Reshaping a nanobody loop against a DUF721 domain

A glutamate stands out from one helix of the DUF721 domain-containing protein from Bacteroidota, a negative charge amid a site rich in nonpolar side chains. The binder considered here is a nanobody that reaches this largely helical surface with its CDR3 loop. All structures and outcomes below are computational predictions, evaluated where the two proteins meet, and none has been measured.

Target sequence: MGKGNEYTLKEAIEAMLHAYKLDGKLSEVKLIGTWEKVMGPAIQKYTRKIFIRNRVLYVELASAVLREELSYGKSKIVQSLNEECGGQIIDDIVLT

Starting nanobody: DVQLVESGGGLVQPGGSLRLSCAASGRTSSIKYMGWFRQAPGKAREFVVAISWGGSTKDAVSLEGRFTISRDNAKNTVYLQINSLRPEDTAVYYCASTALDLGNFRIIDELMDYWGQGTLVTVSS

Folding the sequences together gives this model.
Amino acid sequence: MGKGNEYTLKEAIEAMLHAYKLDGKLSEVKLIGTWEKVMGPAIQKYTRKIFIRNRVLYVELASAVLREELSYGKSKIVQSLNEECGGQIIDDIVLT
Amino acid sequence: DVQLVESGGGLVQPGGSLRLSCAASGRTSSIKYMGWFRQAPGKAREFVVAISWGGSTKDAVSLEGRFTISRDNAKNTVYLQINSLRPEDTAVYYCASTALDLGNFRIIDELMDYWGQGTLVTVSS
């Protein structure tokens, strides 16, 4: 009886933590899916790779001029992407 | 896709004025900014002026206020009024549009999604 209650509580906590992690992954997929909507098709054409790791969006761009220019507005890009997704999913962006 | 068609280019004398038009068609609801670039013979294309859907404008610093952009939202058309024309204003003028909120970015070609065919402005006596 007590063993079952202890495992049930631990299992409930673990399920809650798993659901939270899954929720975060779904939010990341949603944010990446909004890249073209927020940045436009021109920048999408220059985008080679895009992924999130540890709340940082990594974007590989095929144009050094574009990478340099976007680097001056990183905080606005982060804000726009988070706003489109209705949450605070990323804290920073790295342009490579 | 968005299609942009410029008109209004031509030959003008120094000190004259000209009004260019750019009509947008297609998926125009995606547009956040429309504007103008120009390319003089043998030179890189350079930013002139842009206007947002809400009427906010961004100007190139070097143009001394001689270039005025306006927008007719009902017609999805922007206009470029060029006053006090000088020979150095001779160029092909291109309309461009972007879905990107231009914010504080320096405006470069790579930020524009669609381009018109260009309209030639020649300033000579």

Numbering runs sequentially along each chain, without an antibody scheme. That glutamate is the target's Glu69, and the binder's Arg106 holds it through a salt bridge and a backbone hydrogen bond. The binder's Phe105 and Ile108 lie nearby, while its Leu100, Glu110, Asp113 and Tyr114 extend the interface. Each variant is built on the current lead, initially the starting design, and compared with it.

The variant combining Ile108Leu and Glu110Tyr ranks worse. Leu108 loses the isoleucine's hold on the target's Val65 and Glu69, and Tyr110 trades the target's Tyr46 and Leu66 for Val65. The binder's Ile107 gains contact with Glu69, apparently without making up the difference.

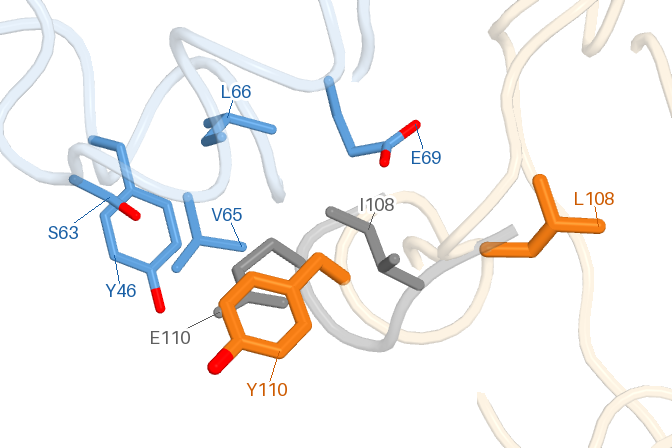
Ile108Leu and Glu110Tyr, with old side chains in gray, new ones in orange, and the target's Tyr46, Val65, Leu66 and Glu69 in blue. Dashes in these pictures mark polar contacts in a single prediction; the text follows the consensus of the predictions, so the two can differ.

With Arg106Thr and Asp113Phe, predicted binding is much weaker. The variant cannot be placed reliably on the target. Threonine cannot reproduce the salt bridge to the target's Glu69, nor phenylalanine the aspartate's hydrogen bond to the backbone of the target's Ala42, so either edit could be responsible.

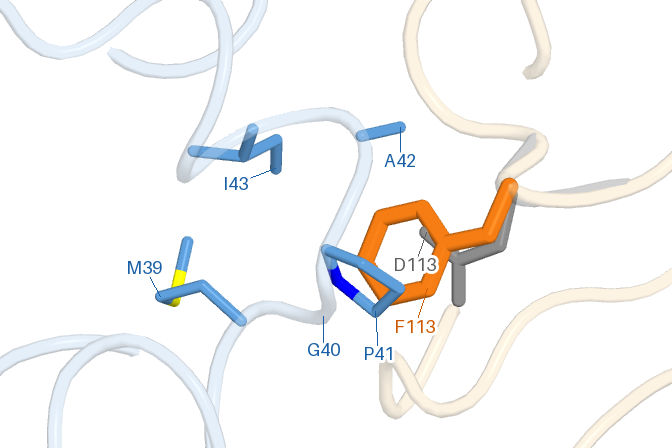
Asp113Phe laid onto the earlier design's pose, beside the target's Gly40, Pro41 and Ala42.

Leu100Gln is predicted to weaken binding. Leucine rests against the target's Met39 and Ile43. Glutamine keeps Met39 and hydrogen-bonds to the backbone of Val38 and Met39 but gives up Ile43, while the binder's Phe105 loses the target's Ile77. The new polar bonds seem a poor exchange for nonpolar contact.

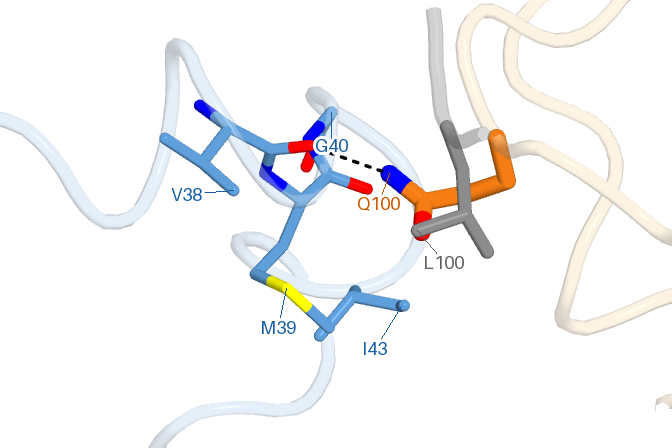
Leu100Gln near the target's Val38, Met39 and Ile43.

Arg106Leu ranks worse, and its position on the target becomes uncertain. Leucine has neither the reach nor the positive charge of arginine, which suggests that the pairing with the target's Glu69 helps to locate the loop.

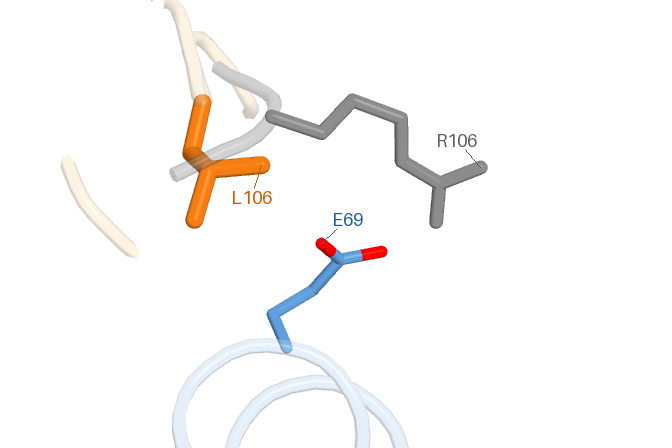
Arg106Leu with the target's Glu69.

Predicted binding is reduced by Asn104Phe together with Met112Tyr. The asparagine had no lasting contact, whereas Phe104 lies against the target's Tyr72 and Gly73; binder residue 112 only grazes the target's Ala42 either way. However, the binder's Phe105 comes away from the target's Glu69, Leu70 and Gly73, and its Leu102 takes up Leu70 and Ile77. The added contacts may come at the price of a rearranged loop.

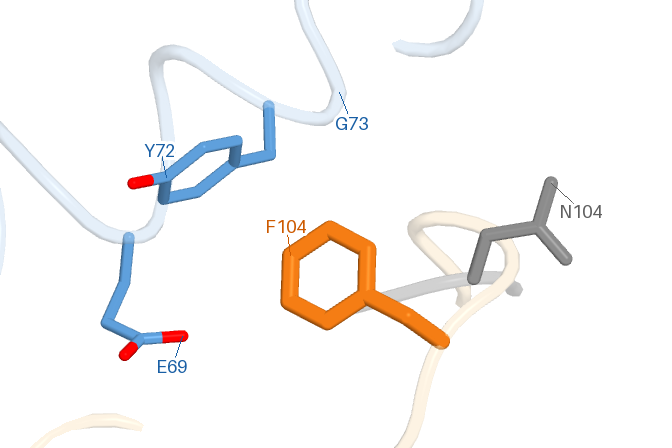
Asn104Phe beside the target's Glu69, Tyr72 and Gly73.

The Leu100Tyr variant is predicted to bind more weakly. No dependable placement emerges, so the cause is uncertain, but a rigid ring with a polar tip may fit poorly where leucine met the target's Met39 and Ile43.

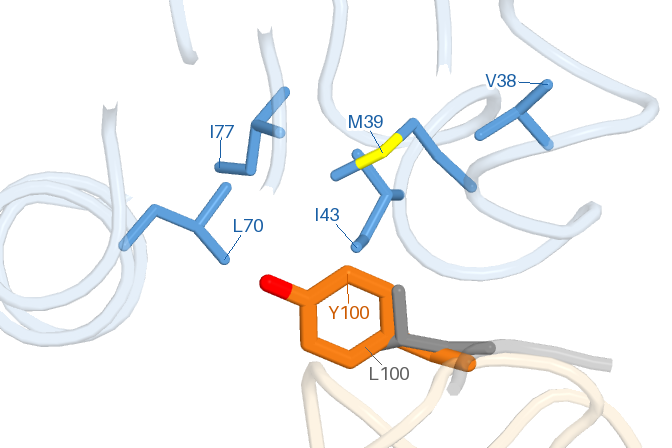
Leu100Tyr among the target's Met39, Ile43, Leu70 and Ile77.

Asn104Gly is predicted to strengthen binding, and the variant becomes the current lead. Neither residue makes steady contact with the target, so the interface offers no direct explanation. Glycine allows backbone angles that are unfavorable for other residues, and may ease the turn just before the binder's Phe105.

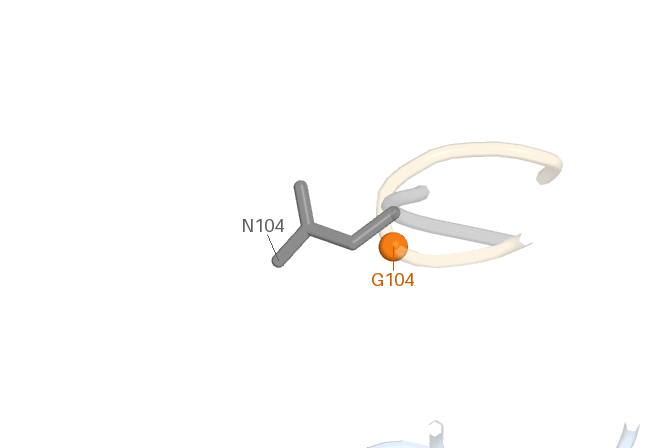
Asn104Gly, with no target residue close enough to be drawn.

Gly104Leu paired with Glu110Asp ranks worse. Leu104 gains contact with the target's Lys76, while the shorter Asp110 keeps the target's Tyr46 but no longer reaches Leu66. Lost reach, lost glycine flexibility or both could account for the result.

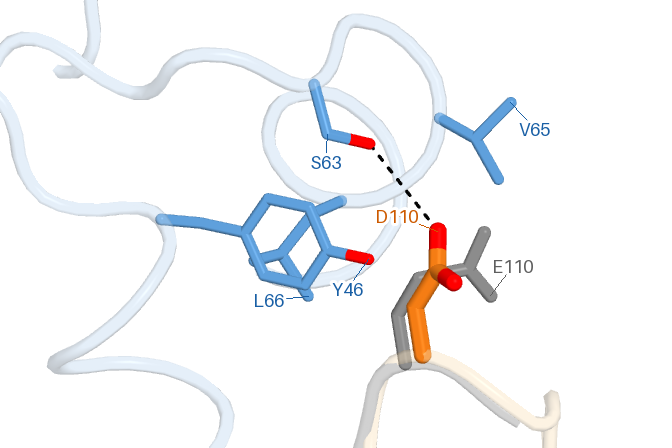
Glu110Asp near the target's Tyr46, Val65 and Leu66.

For Ile108His, predicted binding is weaker. Histidine hydrogen-bonds to the target's Glu69 but leaves Val65, which isoleucine had covered. The binder's Glu110 shifts from the target's Tyr46 toward Ser63 and Val65, and its Arg106 loses the backbone hydrogen bond to Glu69. In this setting, the new bond appears to disturb its neighbors.

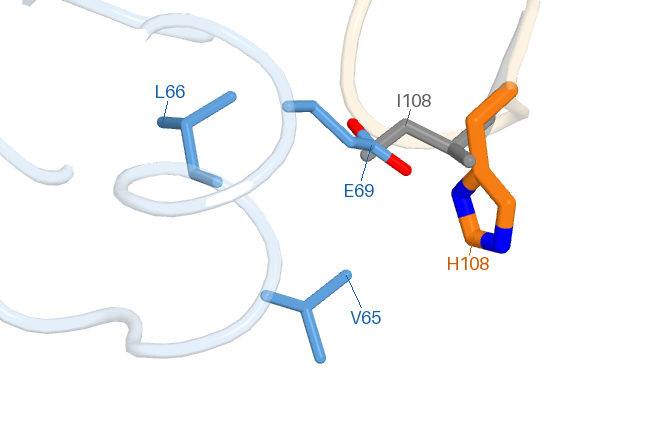
Ile108His beside the target's Val65, Leu66 and Glu69.

Glu110Leu improves predicted binding and is carried forward. Leucine keeps the glutamate's contacts with the target's Tyr46 and Leu66 and adds Val65. An uncharged side chain plausibly suits this hydrophobic patch better than a carboxylate, which is costly to withdraw from water. The gain comes even though the binder's Arg106 gives up its backbone hydrogen bond to the target's Glu69.

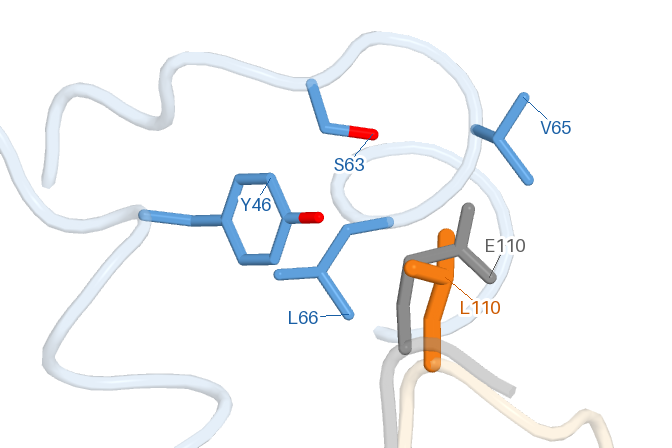
Glu110Leu against the target's Tyr46, Val65 and Leu66.

Arg106Asn ranks far worse, leaving the binder without a well-defined position. Asparagine can form hydrogen bonds, but it is short and neutral and cannot replace the salt bridge to the target's Glu69. Taken with the leucine variant, this points to a need for length and positive charge.

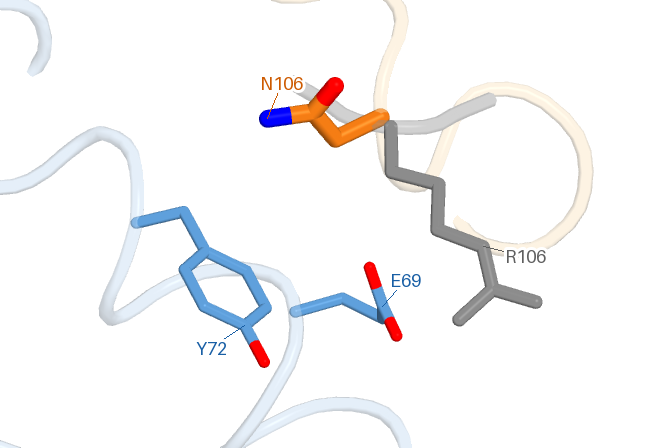
Arg106Asn laid onto the earlier design's pose, near the target's Glu69 and Tyr72.

The variant carrying Trp53Arg and Ile108His is predicted to bind more tightly, and takes over as the current lead. Binder position 53, in CDR2, has no steady target contact before or after. Ile108 had by now been touching only the target's Glu69, whereas His108 meets Val65 as well, and the binder's Arg106 settles against the target's Tyr72. Histidine may fit differently beside Leu110 than it did beside Glu110, but its effect cannot be separated from that of Arg53.

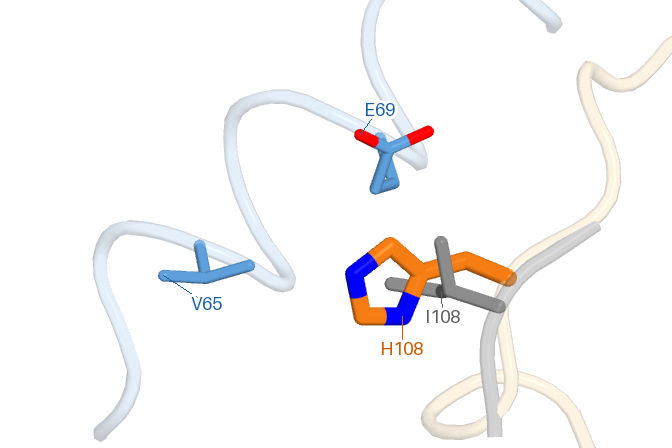
Ile108His with the target's Val65 and Glu69.

Gly104Ser with Leu111Ser is predicted to weaken binding greatly. Both binder positions only skim the target before and after, and the contacts do not explain so large a change. Glycine's flexibility, or support that Leu111 gives the loop near the target's Ile43 and Leu66, may matter indirectly.

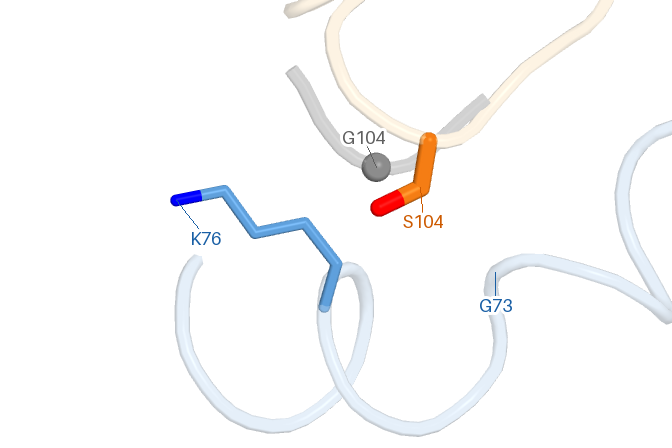
Gly104Ser near the target's Gly73 and Lys76.

Predicted binding falls sharply with Leu100Phe and Asp113Tyr. Phe100 touches the target's Met39, as leucine did. Tyr113 stays against the target's Gly40 and Pro41, but hydrogen-bonds to the backbone of Lys37 and Val38 instead of Ala42. Ala42 lies near the start of a helix, where free backbone amides typically favor an aspartate. The binder's Leu110 and Tyr114 also lose the target's Val65 and Pro41, respectively, so the larger rings may shift the loop.

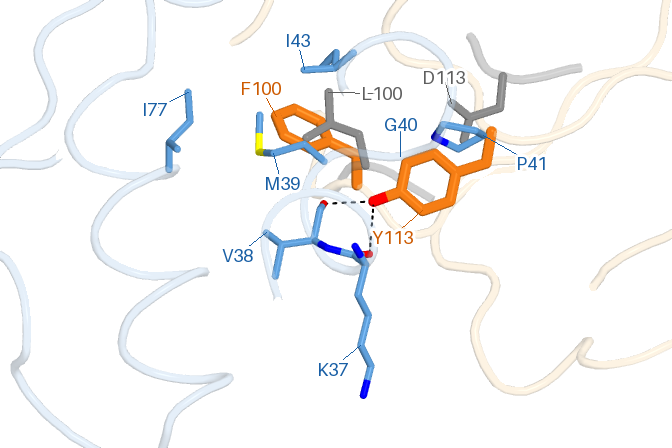
Asp113Tyr and Leu100Phe around the target's Lys37, Val38, Met39, Gly40 and Pro41.

Phe105Ser ranks far worse. The phenyl ring spans the target's Leu70, Gly73 and Ile77, where glycine's lack of a side chain leaves room on the helix. Serine makes no lasting contact. The binder's Leu102 picks up Leu70 and Ile77, but seems a poor substitute for the ring.

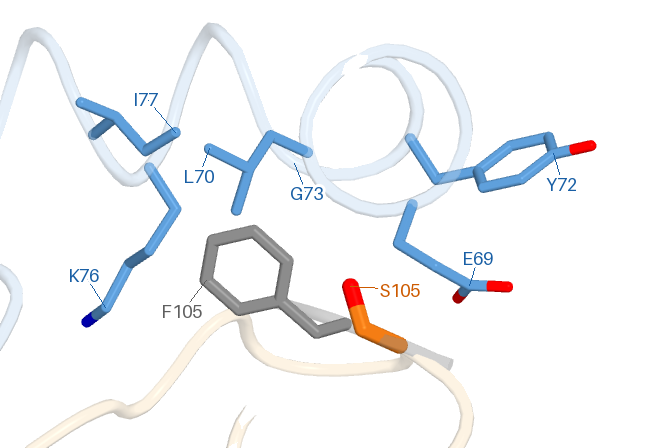
Phe105Ser beside the target's Leu70, Gly73 and Ile77.

Combining Gly104Ser and Phe105His makes predicted binding far weaker. Ser104, like glycine, only brushes the target. His105 retains the target's Leu70 and hydrogen-bonds to the backbone of Glu69, but loses Gly73 and Ile77; the binder's Asp101 and Leu110 also lose the target's Lys76 and Leu66, respectively. A smaller, polar ring probably fills this site poorly, although Ser104 may share the cost.

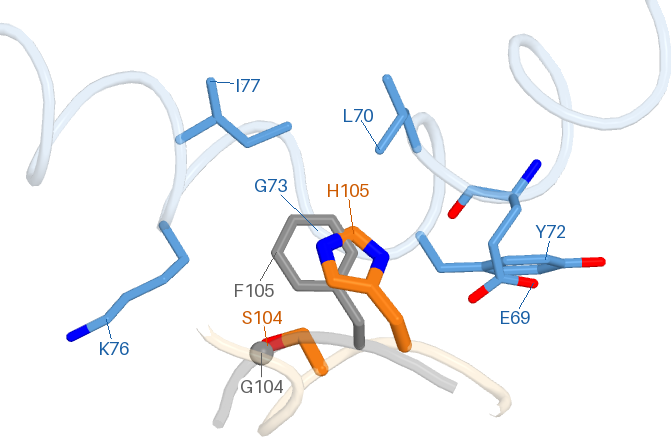
Phe105His and Gly104Ser near the target's Glu69, Leu70, Gly73 and Ile77.

With Leu100Ile, predicted binding is essentially unchanged, and the current lead keeps its leucine. Isoleucine meets the target's Ile43 as well as Met39, without evident benefit. The position appears to accept either aliphatic shape.

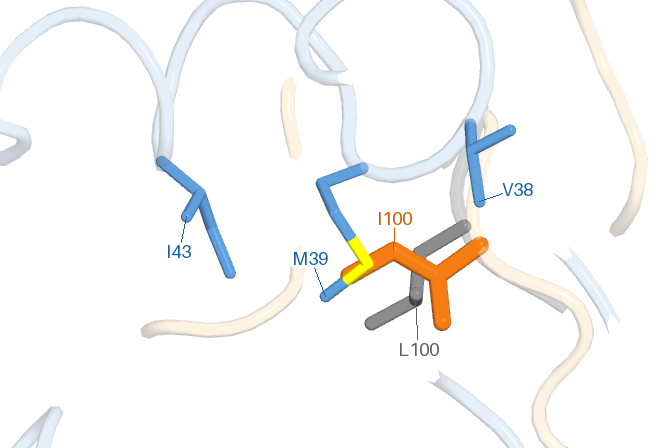
Leu100Ile next to the target's Val38, Met39 and Ile43.

Thr98Ala together with Ile107Val ranks better, and both edits are kept. Neither binder position holds a steady target contact before or after, so contacts leave the gain unexplained. Smaller side chains might let CDR3 settle more easily.

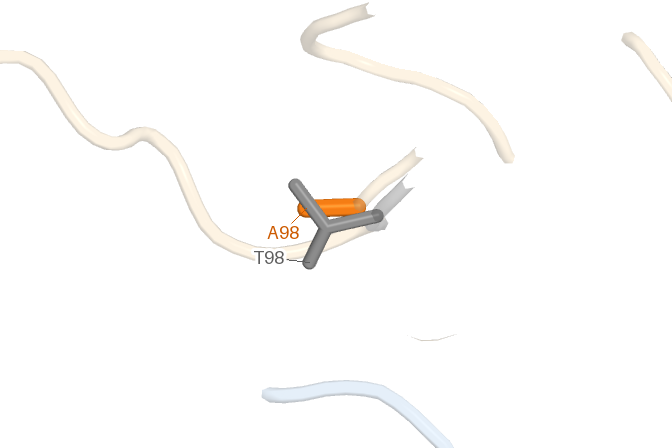
Thr98Ala, with no target residue near enough to be drawn.

This last variant is the best overall. It carries Trp53Arg, Thr98Ala, Asn104Gly, Ile107Val, Ile108His and Glu110Leu, ranks far better than the starting design, and has a confidently predicted interface.

Final nanobody: DVQLVESGGGLVQPGGSLRLSCAASGRTSSIKYMGWFRQAPGKAREFVVAISRGGSTKDAVSLEGRFTISRDNAKNTVYLQINSLRPEDTAVYYCASAALDLGGFRVHDLLMDYWGQGTLVTVSS

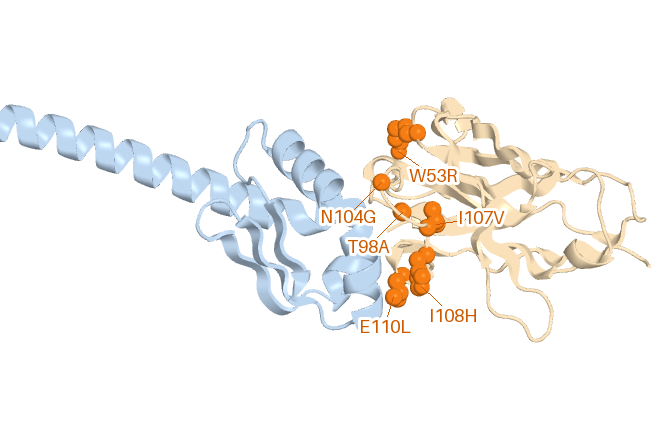
The whole final complex, with the target in pale blue, the binder in pale orange, and side chains that differ from the start as orange spheres.

The predictions favor a binder that covers this target's nonpolar patches and meets its charges with opposite ones. Position 105 calls for a large hydrophobic ring, here phenylalanine, over the target's Leu70, Gly73 and Ile77. Leucine suits position 110, against the target's Tyr46, Val65 and Leu66, and leucine or isoleucine suits position 100, beside the target's Met39. Arginine is favored at 106, where it pairs with the target's Glu69 and hydrogen-bonds to Tyr72. The final design also sets Asp101 against the target's Lys76, Asp113 against the backbone of its Ala42, and Tyr114 against its Pro41, although none of these was edited alone. Glycine is preferred at 104, while the merit of histidine at 108 appears to depend on the surrounding sequence.

The predictions argue against neutral replacements for the binder's Arg106, small or polar residues at 105, and glutamine or aromatic rings at 100. Aromatic rings at 113, tried only alongside other edits, also warrant caution. Above all, a new hydrogen bond or contact is not expected to help when it displaces the hydrophobic contacts already in place.